A binder that approaches exposed β-strands faces a mixed chemical problem: it must cover nonpolar side chains while satisfying the backbone groups and charges that it displaces from water. The site studied here, on the secretion system C-terminal sorting domain-containing protein of Emticicia sp. TH156, combined isoleucine-rich strands with lysines and flanking aspartates.

The target sequence, possibly a single domain, was: MFRKRHINPANPTNDIIKIITPDKIIKKEIFKTDGALLREVTDDSDTIDIADLPTGLYILRVSTPRSIVSYKVIRQ

The starting 91-residue minibinder was: SPPVLLDSGVYGDFTVELRKASEDAIAVNVFVRDRKTGKQVNHYLINLRDDIITSMGPEKEKNPDVIVLRTAKGRLYLLNLKTGEFREKKQ

Predicted starting complex, target first:
Amino acid sequence: MFRKRHINPANPTNDIIKIITPDKIIKKEIFKTDGALLREVTDDSDTIDIADLPTGLYILRVSTPRSIVSYKVIRQ
Amino acid sequence: SPPVLLDSGVYGDFTVELRKASEDAIAVNVFVRDRKTGKQVNHYLINLRDDIITSMGPEKEKNPDVIVLRTAKGRLYLLNLKTGEFREKKQ
Repeated sequence: MFRKRHINPANPTNDIIKIITPDKIIKKEIFKTDGALLREVTDDSDTIDIADLPTGLYILRVSTPRSIVSYKVIRQ
Repeated sequence: SPPVLLDSGVYGDFTVELRKASEDAIAVNVFVRDRKTGKQVNHYLINLRDDIITSMGPEKEKNPDVIVLRTAKGRLYLLNLKTGEFREKKQ
């Protein structure tokens, strides 16, 4: 028996964003365009997985030692 | 403003699209799909200081997984579609 309700996708689209930037990464956050925080990852990795998000536009906020940079990103 | 398709093409076993999430976006999304299955295999988000990618093209000769990315200021970069390795192309 499955431990959780099967959610669907027979084969979901992979969507791990690899962030290519000259800046050192400290933290990454994903927001809906209305400002709701969906995800927060505090580490220096250059990736963030958005495969479980619906198709649409999101805000990826990247914290660096000097600043916070926001990107609009697309979940296809 | 809606997402903007900057460029698209077929490179080796991949189809590639360059998109900005809006006209004033500071970074470019690169979507890499397996040409035969249509499934997305990689997604890169590229931010350059004081520059922006505007188009792409083939890298002459070599590794079929590497493309050239061109910028508004006339710079060239190489992107490995499989690994995400990214560096300025020396001319």

All structures and changes in binding were computed, and none was checked by experiment. In the starting model, the binder's fourth strand paired with the target backbone at Lys18 and Ile20. Each mutant was made from, and compared with, the best design so far, called the parent.

## Mutant 1

P3E+K20L+D24Y+F86Y was predicted to loosen the binder's grip greatly. In the parent, binder Pro3 lay against target Leu57, Asp24 paired with target Lys72, and Phe86 covered target Ile20. The swaps removed that charge pair and made nonpolar contacts more polar, but no reliable complex emerged to show which mattered.

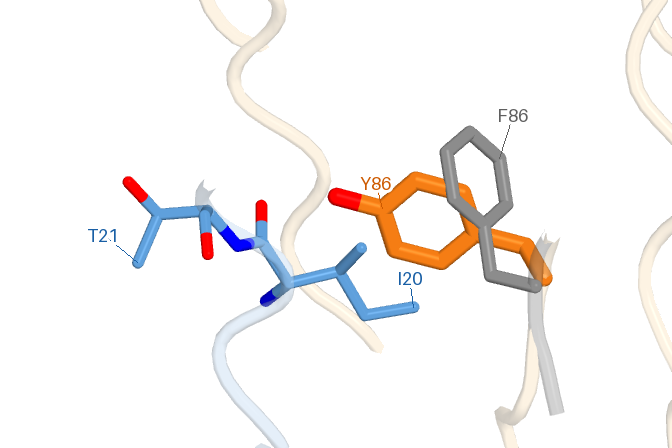
F86Y, overlaid on the parent's pose near target Ile20 and Thr21, with the old side chain gray, the new one orange and target residues blue. Dashes in these pictures mark polar contacts in a single prediction; the text counts only contacts that most of the models share.

## Mutant 2

For S22G+I26V+F31L+Q40L, the prediction was essentially unchanged binding. Binder positions 22, 26 and 31 lost their contacts, and Leu40 rested against target Asp15 without the former hydrogen bond. New hydrogen bonds from binder Ala21 and Asn29 to the backbone of target Lys72 may have compensated. The parent was retained.

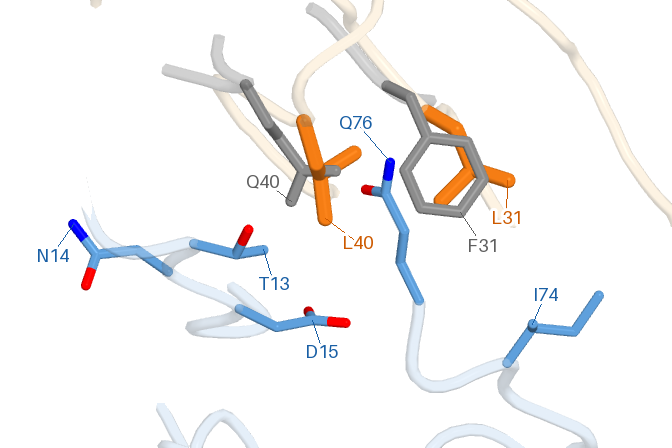
Q40L and F31L with target Asn14, Asp15, Ile74 and Gln76.

## Mutant 3

The A21V+L45T+R49L mutant was expected to bind far more weakly than the parent. It could not be placed confidently on the target. A small, polar threonine probably replaced Leu45 poorly against target Tyr71 and Val73, while Leu49 could not reproduce arginine's salt bridge to target Asp23.

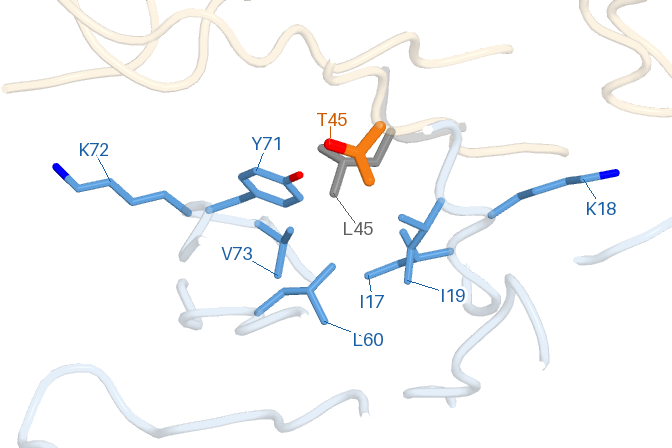
L45T among target Ile17, Ile19, Tyr71 and Val73.

## Mutant 4

With N29D+L45I+D65N+L69F, the modelled grip loosened. Binder Ile45 kept the strand pairing and additionally reached target Ile17 and Ile19, Asp29 met target Ile74, and the other swaps lay outside the interface. Placing a carboxylate against a nonpolar residue, or losing the Arg49 salt bridge to target Asp23, may have outweighed the added packing.

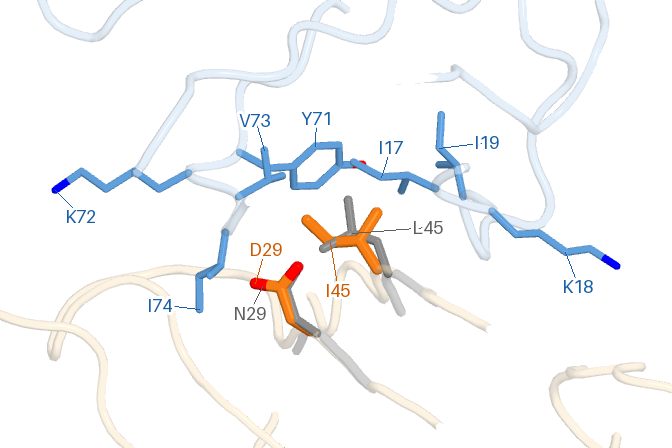
L45I and N29D with target Ile17, Ile19, Tyr71, Val73 and Ile74.

## Mutant 5

The computed result of Q40Y+H43R+P58K was much poorer binding. Binder Gln40 and His43 had both hydrogen-bonded to target Asp15. Their replacements bonded instead to target Gln76 and the Ile74 backbone, respectively, while binder Lys58 made no lasting contact. Abandoning the aspartate plausibly cost more than the new bonds returned.

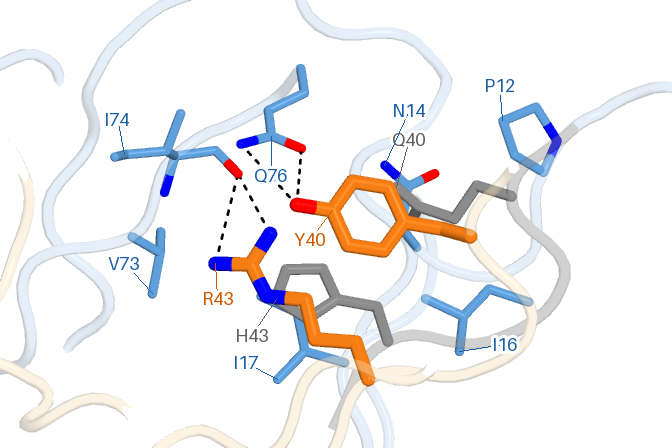
H43R and Q40Y with target Asn14, Ile17, Ile74 and Gln76.

## Mutant 6

A27F+L45Y+F86L was expected to bind much more weakly. No dependable binding geometry was found. Binder Ala27 and Leu45 had both touched target Tyr71, so two added rings may have crowded it, while Leu86 offered target Ile20 less surface than phenylalanine had.

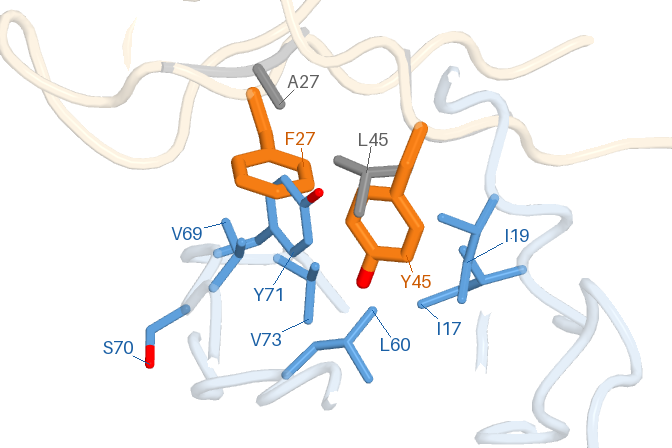
L45Y and A27F, overlaid on the parent's pose near target Ile19, Val69, Tyr71 and Val73.

## Mutant 7

Introducing F31P+R49A+F86H sharply weakened the predicted hold. Binder Pro31 lost the packing against target Ile74 and Gln76 and, lacking an amide hydrogen, may have disturbed the third strand. Ala49 gave up the salt bridge to target Asp23 and only grazed Pro22, although binder His86 still met target Ile20.

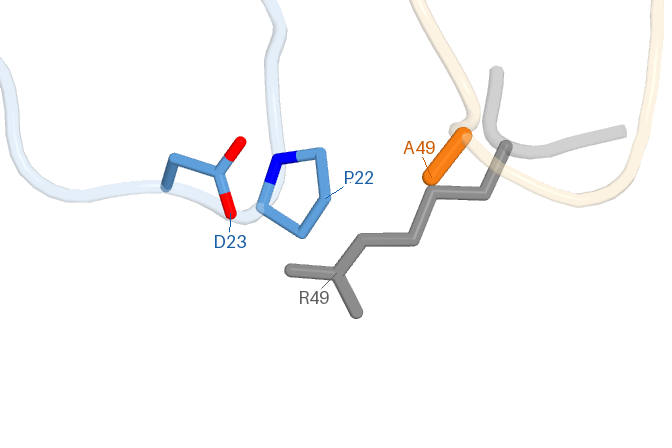
R49A beside target Pro22 and Asp23.

## Mutant 8

For P3K+N29Y+R33Y+F86Y, much poorer binding was predicted. Binder Asn29 and Arg33, on the third strand, had only brushed the target, whereas Pro3 and Phe86 had made nonpolar contacts. Tyrosine may have been too bulky at position 29, but without a credible complex the cause remained open.

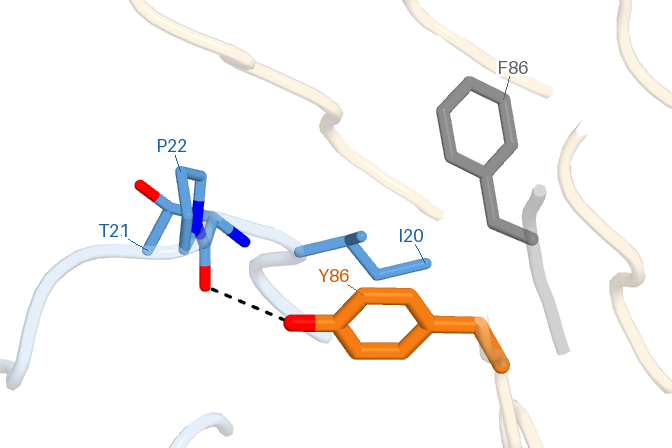
F86Y near target Ile20, Thr21 and Pro22.

## Mutant 9

The S22Q+Q40E+L45F mutant was expected to bind far less tightly. Binder Gln22 kept the hydrogen bond to target Lys72, and Phe45 extended its packing to target Ile17, Ile19 and Leu60. Glu40, however, brought a negative charge beside target Asp15, its predecessor's hydrogen-bond partner. Repulsion was a likely penalty, leaving the ring's own effect unknown.

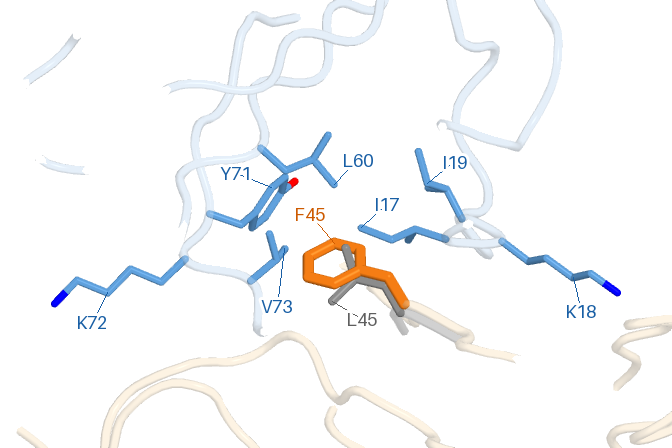
L45F among target Ile17, Ile19, Leu60, Tyr71 and Val73.

## Mutant 10

K20M+A21Y+H43M loosened the computed grip. Binder Tyr21 reached target Leu57, and contacts formed elsewhere with target Asn11. Met43 preserved the strand pairing and the packing against target Ile17 but lost the hydrogen bond to target Asp15, again suggesting that histidine's polar ring was useful.

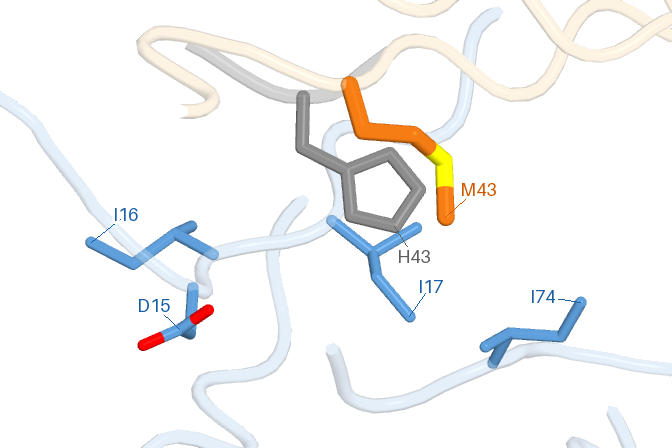
H43M with target Asp15, Ile16, Ile17 and Ile74.

## Mutant 11

The prediction for A21M+D24Q+R33N+H43L was much poorer binding. Binder Leu43 retained the backbone pairing but offered target Asp15 no hydrogen bond. Gln24 lost the salt bridge to target Lys72, and binder Ile26 left target Tyr71. A new backbone hydrogen bond between Met21 and target Lys72 apparently did not offset these losses.

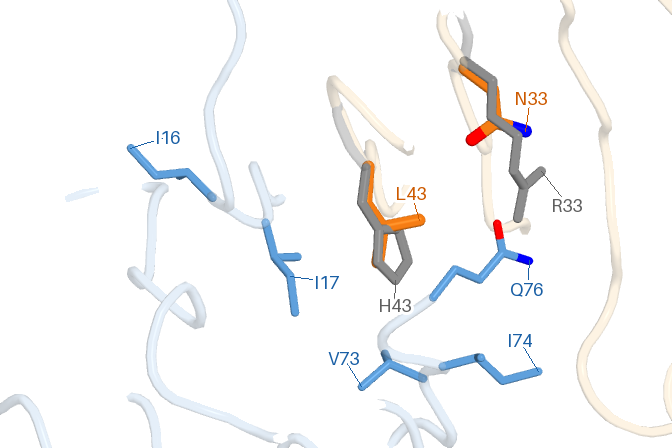
H43L and R33N near target Ile17, Ile74 and Gln76, with the parent overlaid on the mutant's pose.

## Mutant 12

E17D+R33L+R49I was expected to bind more weakly. Binder positions 17 and 33 lost only glancing contacts with target Gln76. Ile49 still lay against target Pro22 but could not pair with target Asp23, which suggested that this loop position needed charge as well as bulk.

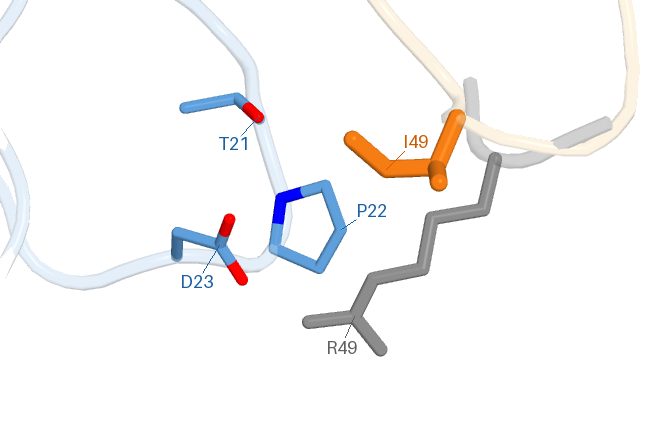
R49I beside target Thr21, Pro22 and Asp23.

## Mutant 13

After A27M+K39N+G84Y, the modelled hold was far weaker. Binder Met27 stayed against target Tyr71 while its neighbour Ile26 lost that contact, perhaps through crowding. Asn39 reached target Arg5, and Tyr84 scarcely met target Lys18. These modest changes did not explain so large a decline.

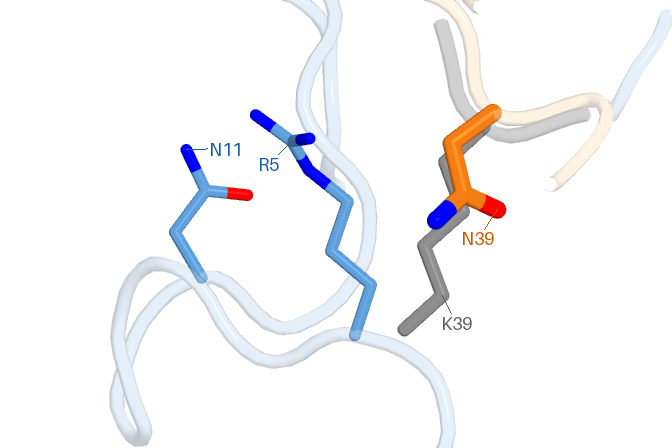
K39N with target Arg5 and Asn11.

## Mutant 14

For A21Q+D24I+N47D, the computed outcome was much poorer binding. Binder Asp47 kept asparagine's hydrogen bonds to target Ile20 and Tyr71 but placed a like charge near target Asp23, probably an unfavorable arrangement. Ile24 also lost the salt bridge to target Lys72, and Gln21 exchanged target Ile74 for Leu57.

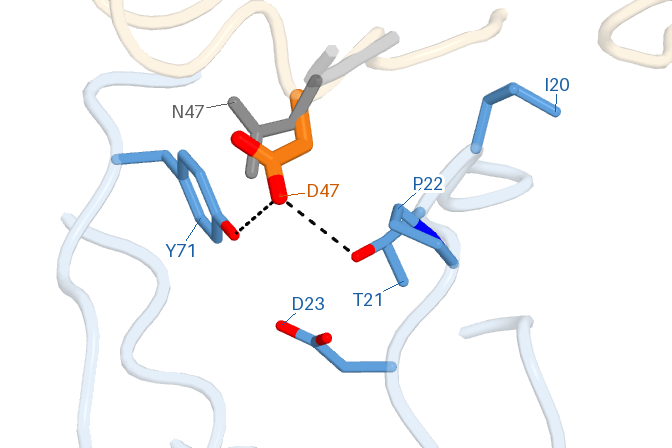
N47D with target Ile20, Thr21, Asp23 and Tyr71.

## Mutant 15

The A21L+N29H+F31I mutant was expected to bind more tightly, and it became the parent. Binder Leu21 spread across target Lys72, Val73 and Ile74. His29 hydrogen-bonded to the target's Lys72 backbone and packed against its Val73, both of which asparagine had only skimmed. Closer coverage of this strand may have outweighed the loss of packing at binder position 31 and of the Ser22 and Asp24 interactions with target Lys72.

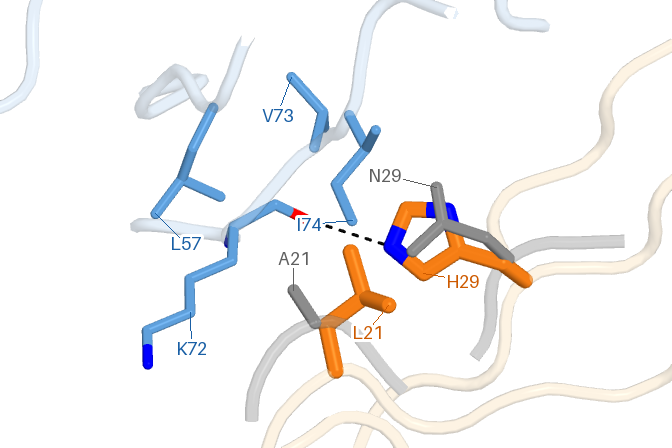
A21L and N29H with target Leu57, Lys72, Val73 and Ile74.

## Mutant 16

Adding Y44S+N47Q+L79P to the new parent greatly loosened its predicted grip. No trustworthy complex was obtained. Serine removed the ring that had covered target Lys18 and Ile20, glutamine lengthened the side chain bonded to target Tyr71, and proline might have distorted the binder's seventh strand. Any of these could have contributed.

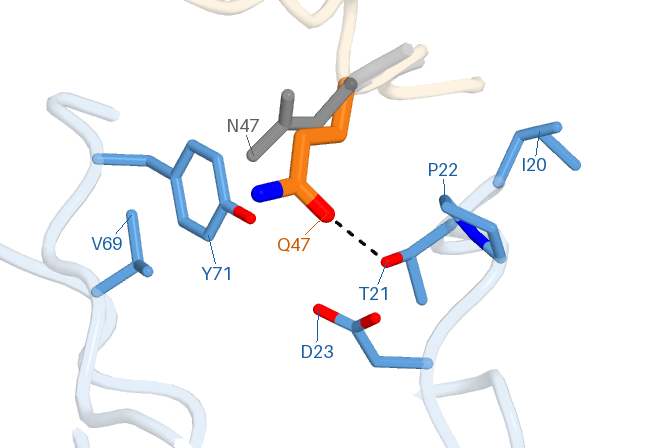
N47Q near target Ile20, Asp23, Val69 and Tyr71.

## Mutant 17

For R19I+I31F+R33K+T71S, the prediction was improved binding, and the swaps were kept. Binder Phe31 regained its packing against target Ile74 and Gln76, and Ile26 returned to target Tyr71. Binder Ile19 and Ser71 made no persistent contact, and Lys33 only a marginal one, so the restored ring was a plausible explanation, although it was not tested alone.

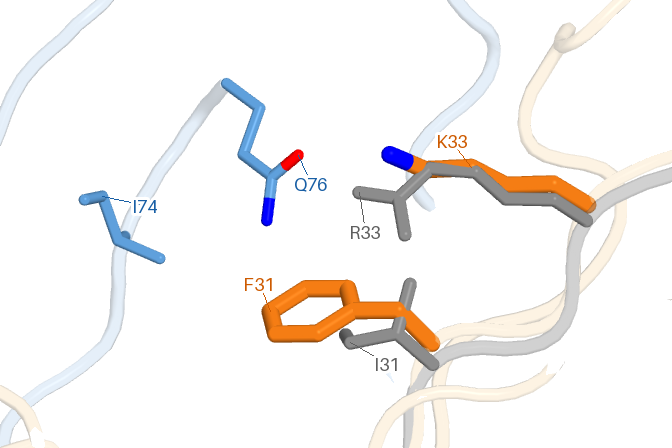
I31F and R33K beside target Ile74 and Gln76.

## What the predictions favored

The best design overall was mutant 17, which differed from the start by R19I+A21L+N29H+R33K+T71S.

Its sequence was: SPPVLLDSGVYGDFTVELIKLSEDAIAVHVFVKDRKTGKQVNHYLINLRDDIITSMGPEKEKNPDVIVLRSAKGRLYLLNLKTGEFREKKQ

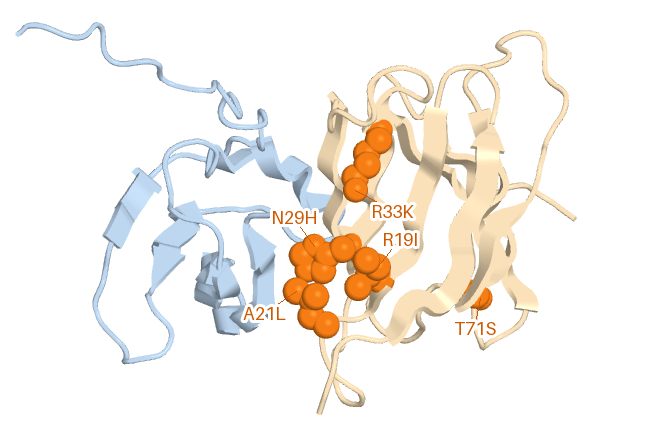
The final complex, with the target pale blue, the binder pale orange and the side chains that differ from the start as orange spheres.

Because swaps always came in groups, the preferences of single positions remained inferences. The predictions favored a binder strand whose residues 43, 45 and 47 paired with the target backbone at Lys18 and Ile20. Its side chains were best left as they began, with Leu45 against target Ile17 and Tyr71, and Tyr44 and Ile46 joining Phe86 over target Ile20.

At either end, the predictions favored partners for the target's aspartates: hydrogen-bonding Gln40 and His43 for Asp15, and positive Arg49 for Asp23, with a neutral Asn47 nearby. Along the target stretch from Tyr71 to Gln76, they favored nonpolar Leu21 and Ile26, a small Ala27, a hydrogen-bonding His29 and an aromatic Phe31. The salt bridge to target Lys72 appeared dispensable in that setting.

The models argued against acidic residues at binder positions 40 and 47, nonpolar replacements for His43 or Arg49, bulk at position 27, prolines within strands, and replacing Leu45 or Phe86. Extra packing did not rescue predicted binding in mutants that left either target aspartate without its usual partners.